The starting design is a 90-residue helical minibinder aimed at AlpA, a putative DNA-binding transcriptional regulator from Nocardiopsaceae.

Target sequence: MNSATVPRVLDSGQEHTVPQPRHMQSLWSVQDAAAFLGLPVKTPYQWRYLETGPPSHRIGRHIRYDPAEVHSWVLQQP

Starting binder: SKFMRAYRRFKRWIERYLKENPGISKDVEFQIKSLLNLLRLRLKRNAGSPKKRKAVAKDIARKFVALYKAYGLDVKALKKELKKLIKEVQ

The two are predicted to dock like this:
């Protein structure tokens, strides 16, 4: 019997909350941030235009979110 | 409101869980508290729709279960409380 375990099978929700030191977590796309927050993808784009919402970073042609900063922003919401 | 009482009961359970499990790292505690506040925000955003509040609770429940599994926390106890939450926010 093959005893090998497939350690990396996680549902999509777990990928955004998978335990890693914060400085080692993958950055989120706009789609990832929107899905985590339960919002339409257009909302993070509107936030960037209005200069509000969680901090975002332009890396080349891409907009990225640091999961730790998104979590921090969520904690700060009244 | 009834769904906010459900939220507060679940929040109190989470806070007790954290107190009883001081070995949980600050990073994990941070993520747990973030999910808890996200639940509050999304429930309030959907105050007018029991159906949407149920969907919110189910989505947040999946995120909590994934987090508890990833860090080896008590998933069975969590699922019991999430089941109550999902019923009560409707």
């Amino acid at each position: 019997m093959n005893s090998a375990t497939v350690p990396r099978v996680l549902d999509s929700g777990q990928e955004h909350t998978v335990p890693q030191p914060r400085h080692m977590q993958s950055l989120w796309s706009v789609q990832d941030a929107a899905a985590f927050l339960g919002l339409p993808v257009k909302t993070p784009y509107q936030w960037r235009y209005l200069e509000t919402g969680p901090p975002s970073h332009r890396i080349g042609r891409h907009i990225r979110y640091d999961p730790a900063e998104v979590h921090s922003w969520v904690l700060q919401q009244p | 409101s009834k769904f906010m009482r459900a939220y507060r009961r679940f929040k109190r359970w989470i806070e007790r869980y954290l107190k009883e499990n001081p070995g949980i790292s600050k990073d994990v505690e941070f993520q747990i508290k973030s999910l808890l506040n996200l639940l509050r925000l999304r429930l309030k955003r959907n105050a007018g729709s029991p159906k949407k509040r149920k969907a919110v609770a189910k989505d947040i429940a999946r995120k909590f279960v994934a987090l508890y599994k990833a860090y080896g926390l008590d998933v069975k106890a969590l699922k019991k409380e999430l089941k109550k939450l999902i019923k009560e926010v409707q």

The binder lays its second helix across target F36, L37, H71 and L75, and reaches the backbone of target V74, Q77 and P78 with polar side chains. Its third helix adds contacts with target F36 and Q20. Every structure and outcome here comes from a prediction model, and no binding has been measured.

## Design 1: positions 27 and 66

The mutations are D to W at position 27 and A to T at position 66. Binder D27 forms a salt bridge with target R22, while A66 has no regular partner. By the model, this design is much less likely to bind, and it cannot be placed reliably. Trading a charge pair for a bulky ring may be responsible, but neither mutation is tested alone.

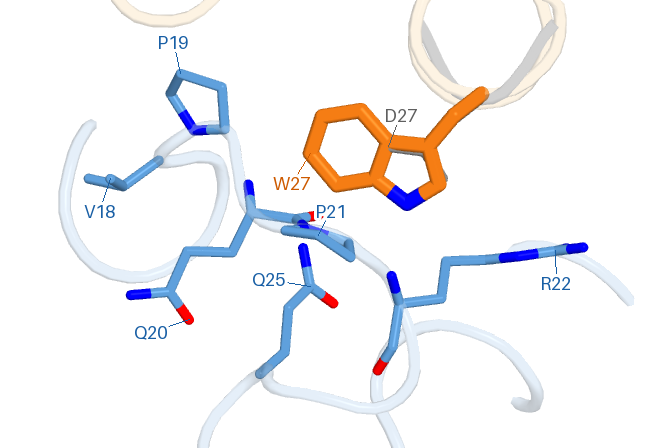
D to W at position 27, overlaid on the earlier pose near target R22, with the old side chain gray, the new one orange and target residues blue. The close-ups each come from a single predicted structure, whose polar contacts are dashed; the discussion ignores those that don't recur across predictions.

## Design 2: positions 34 and 85

Again from the start, we change S to T at position 34 and L to A at position 85. S34 hydrogen-bonds to target H71 and touches L75; L85 lies off the interface. Predicted binding becomes less likely. The binder shifts, and T34 touches H71 and V74 without the hydrogen bond. Threonine's methyl may fit poorly, though shortening L85 could also disturb the fold.

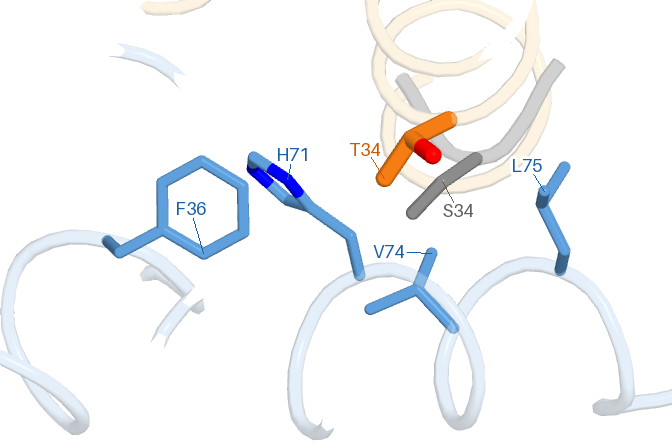
S to T at position 34, with target H71, V74 and L75.

## Design 3: position 37

The mutation is N to Q at position 37, where asparagine hydrogen-bonds to the backbone of target V74 and Q77. The model finds this design more likely to bind. Q37 keeps those bonds and also rests against V74 and L75, so its extra methylene probably adds packing while preserving the amide's role. This becomes the best design so far, and Q37 is carried forward.

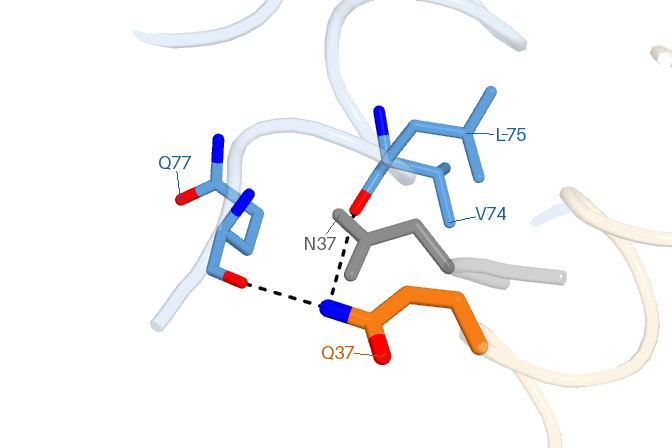
N to Q at position 37, with target V74, L75 and Q77.

## Design 4: positions 37 and 63

We change Q to M at position 37 and K to M at position 63. Q37 bonds to the target backbone at V74 and Q77; K63 does so at A35 and touches F36. The modelled chance of binding falls sharply. In a shifted pose, both methionines keep the packing but lose the hydrogen bonds, which plausibly explains the fall.

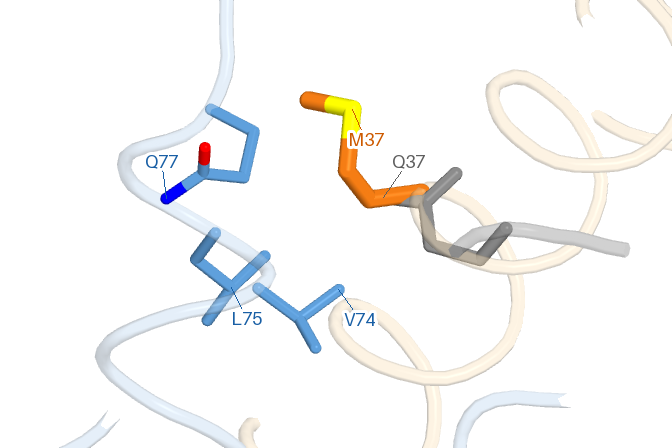
Q to M at position 37, with target V74, L75 and Q77.

## Design 5: positions 30 and 37

Next come F to L at position 30 and Q to L at position 37. F30 lies against target H71, S72 and L75, and Q37 bonds to V74 and Q77. Binding is far less likely by the model, which finds no dependable pose. Leucine offers neither the ring's broad face nor the amide's hydrogen bonds, and either loss could matter.

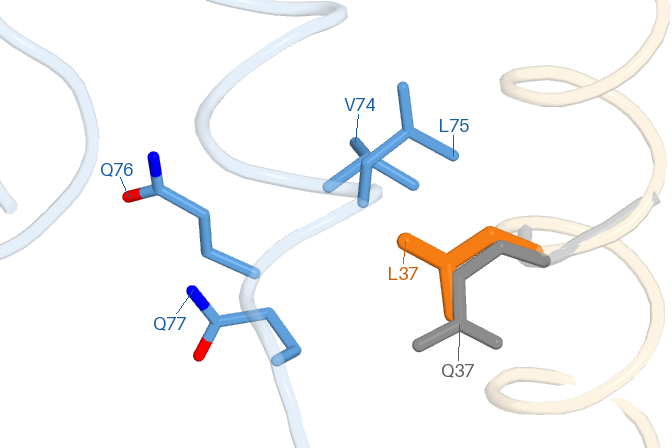
Q to L at position 37, overlaid on the earlier pose near target V74, L75 and Q77.

## Design 6: position 38

Here the mutation is L to V at position 38, which sits against target F36 and L37. The predicted likelihood of binding is about unchanged. V38 keeps both partners and adds V74, while binder Q31 and K63 lose contacts. The patch seems to accept either hydrophobic side chain. L38 stays.

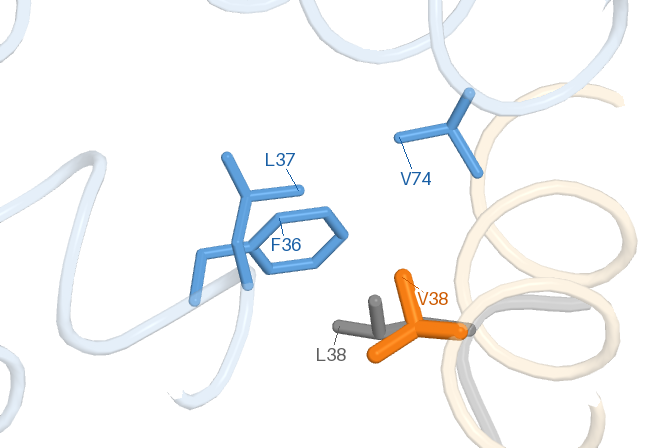
L to V at position 38, with target F36, L37 and V74.

## Design 7: positions 34 and 40

This design combines S to Q at position 34 with R to K at position 40. S34 hydrogen-bonds to target H71, and R40 to the backbone of P78. The model rates it much less likely to bind and cannot settle on a placement. Glutamine may crowd serine's site, or lysine may be a poor substitute for arginine's longer reach.

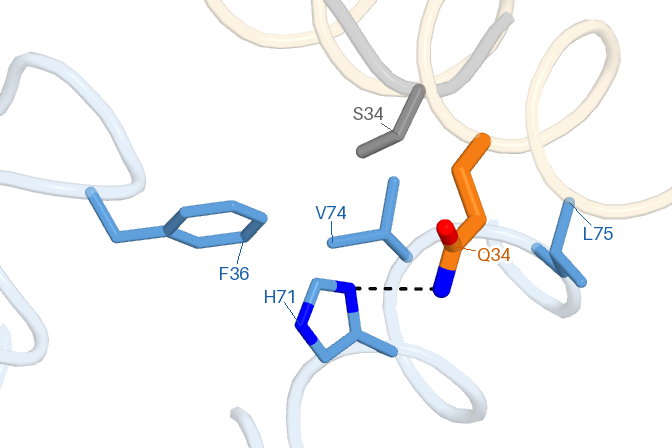
S to Q at position 34, with target H71, V74 and L75.

## Design 8: position 63

We try K to R at position 63, where lysine touches target F36 and bonds to the backbone of A35. Binding becomes less likely in the model. R63 adds a backbone hydrogen bond to target F36, but binder L35 loses that ring and Q31 loses H71. The larger group may unsettle neighboring packing, so an added bond need not be a net gain.

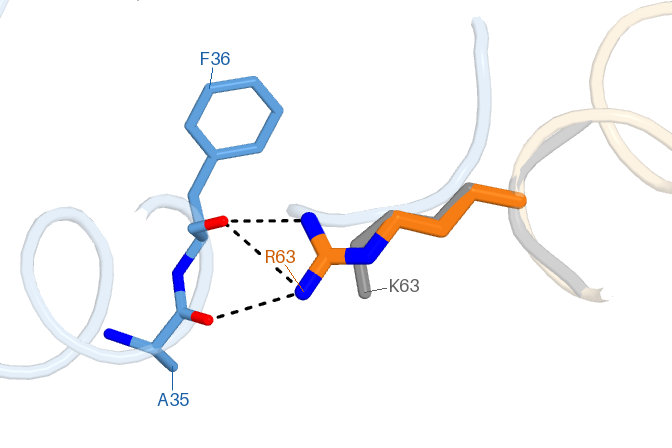
K to R at position 63 beside target A35 and F36, with the old binder overlaid on the new pose.

## Design 9: position 40

The mutation is R to M at position 40, whose arginine bonds to the backbone of target P78. This design is predicted to be less likely to bind. M40 only grazes P78, and binder Q37 loses its bond to V74. Arginine may therefore help hold its neighbor in place too.

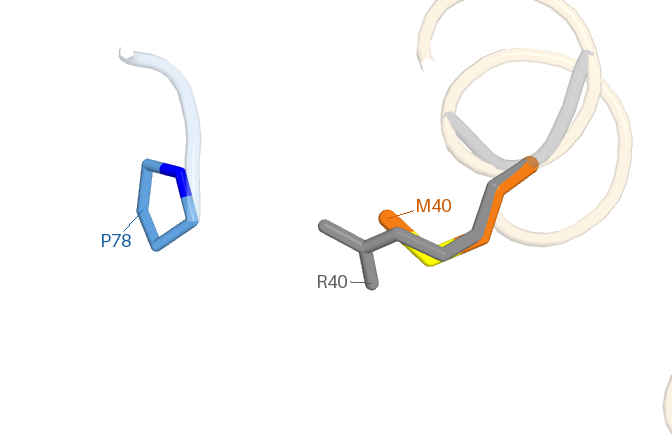
R to M at position 40 beside target P78, with the old binder overlaid on the new pose.

## Design 10: positions 63 and 70

Now K to R at position 63 is paired with A to N at position 70. K63 meets target A35 and F36; A70 has no consistent contact. The computed chance of binding drops steeply. R63 behaves as in design 8, and N70 just brushes target L10. The larger drop suggests an added cost from asparagine, perhaps because it suits helices poorly; the contacts do not explain it.

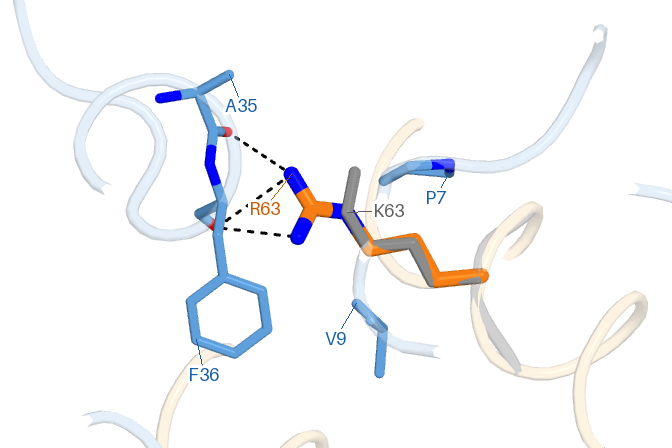
K to R at position 63 near target A35 and F36, with the old binder overlaid on the new pose.

## Design 11: position 34

We change S to N at position 34, the serine that bonds to target H71 and touches L75. By the model, binding is far less likely, and no reliable pose emerges. Every replacement tried here is larger than serine, and each of those designs fares worse, suggesting a tight site suited to a small hydroxyl.

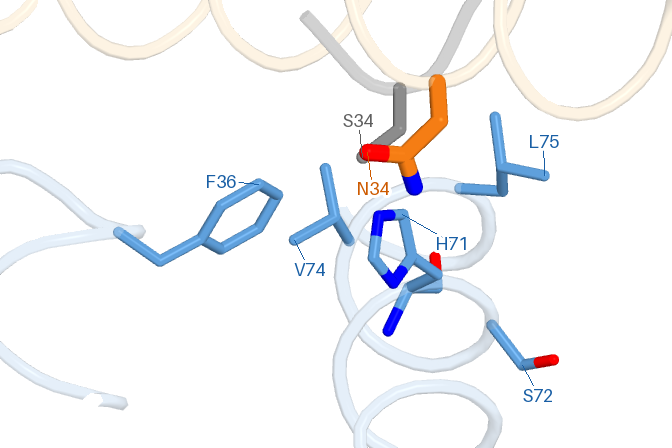
S to N at position 34, with target H71, S72, V74 and L75.

## Design 12: position 40

This time the mutation is R to A at position 40, the partner of target P78. The model considers binding less likely. A40 makes no lasting contact, the binder shifts, and Q37 again loses its bond to V74. Since long methionine and short alanine both fall short, arginine's polar tip is probably what counts.

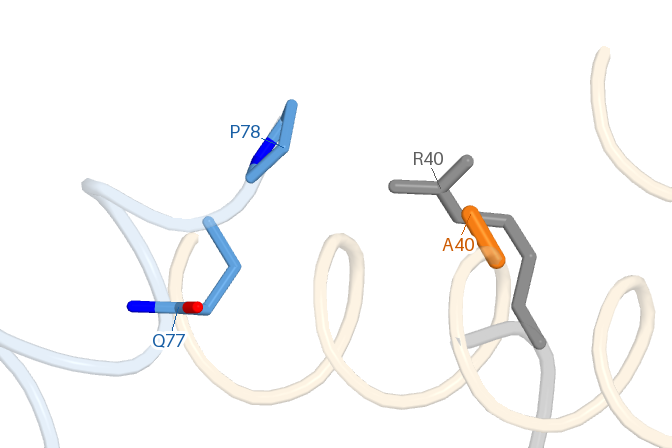
R to A at position 40, with target Q77 and P78.

## Design 13: position 37

We make Q to S at position 37, where glutamine bonds to target V74 and Q77. The result is a design much less likely to bind, by the model. S37 still touches V74 and L75 but forms no backbone bonds. Polarity alone seems insufficient, as serine is probably too short.

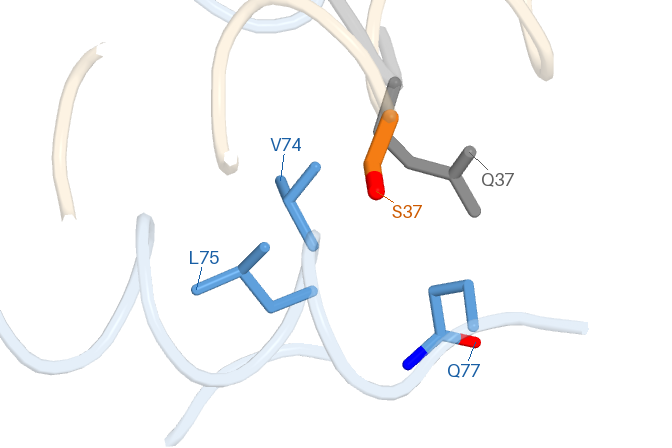
Q to S at position 37, with target V74, L75 and Q77.

## Design 14: position 37

The same glutamine is changed again, Q to A at position 37. Predicted binding is far less likely. The pose moves, and A37 retains contact with target V74 and L75 but no hydrogen bonds. Across all the residues tried here, only the amides bridge the target backbone, which appears to be this position's main job.

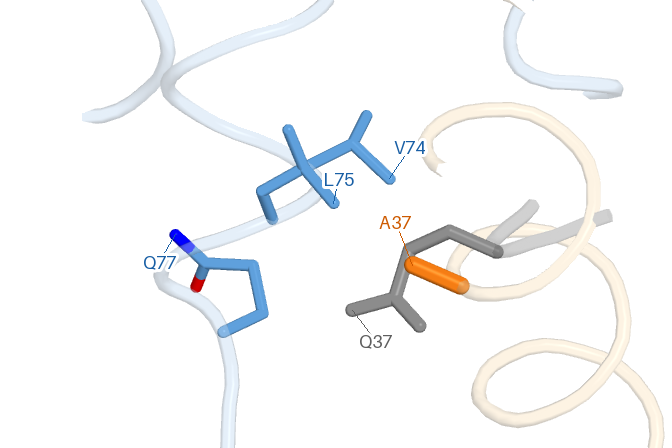
Q to A at position 37, with target V74, L75 and Q77.

## Design 15: positions 31 and 70

The mutations are Q to L at position 31 and A to K at position 70. Q31 lies against target H71, and A70 has no regular partner. The model judges binding more likely. L31 still meets H71, and K70 makes no consistent contact. As the binder shifts, S34 gains a bond to the backbone of H71, and binder R42 and R45 reach target G38 and L39. Leucine may seat the helix better, though the pair leaves the credit uncertain. Both mutations are carried forward in the new best design so far.

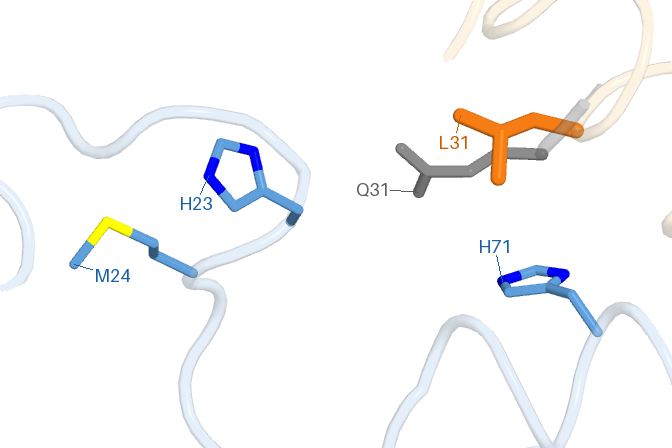
Q to L at position 31, with target H23, M24 and H71.

## Design 16: positions 31 and 58

We change L to Q at position 31 and K to R at position 58. L31 touches target H71, while K58 lies off the interface. Modelled binding becomes less likely. Q31 still meets H71 and R58 finds no partner, but the contacts just gained by S34, R42 and R45 disappear. This points toward position 31, without excluding position 58.

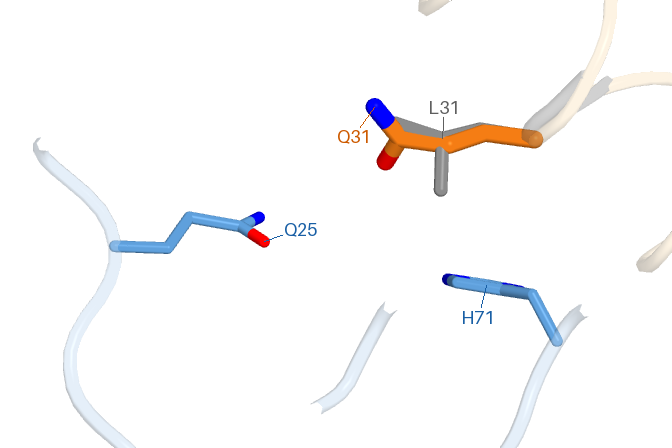
L to Q at position 31 near target Q25 and H71, with the old binder overlaid on the new pose.

## Design 17: position 31

The sole mutation is L to Q at position 31, against target H71. The design is less likely to bind, by the model. The same gains at S34, R42 and R45 vanish although K70 remains. This isolates a benefit from leucine, whose nonpolar surface probably settles against the histidine ring and positions the rest of the helix.

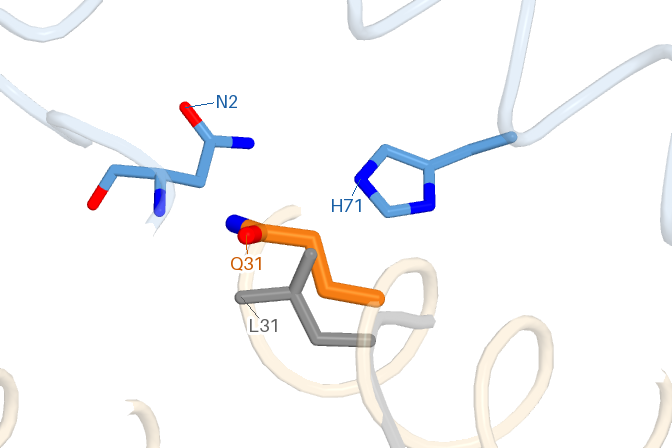
L to Q at position 31, with target N2 and H71.

## The final design and what the target wants

Design 15 is the best overall, carrying L31, Q37 and K70. By the model it is far more likely to bind than the start, and its interface is predicted with confidence.

Final binder: SKFMRAYRRFKRWIERYLKENPGISKDVEFLIKSLLQLLRLRLKRNAGSPKKRKAVAKDIARKFVALYKKYGLDVKALKKELKKLIKEVQ

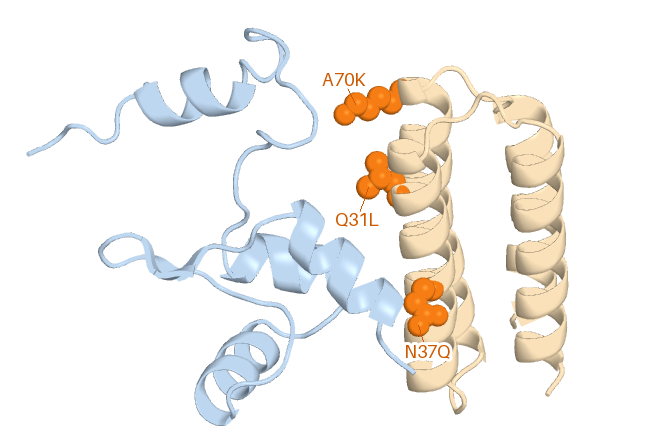
The final complex, with the target pale blue, the binder pale orange and the side chains that differ from the start as orange spheres.

The predictions favor a helix that combines hydrophobic packing with well-placed hydrogen bonds. Binder F30 and L31 lie against target H71, with leucine preferred to glutamine at position 31. Binder L35 and L38 cover target F36, and valine is tolerated at position 38. Position 34 favors a small serine that bonds to H71. Position 37 needs an amide, preferably glutamine, for the backbone of V74 and Q77, and position 40 favors arginine for the backbone of P78. At position 63, beside target F36, lysine is preferred to arginine. K70 has no demonstrated benefit of its own.

The predictions argue against enlarging position 34, removing the amide at position 37 or putting a nonpolar side chain at position 40. At these sites, merely touching the target does not appear to replace a hydrogen bond.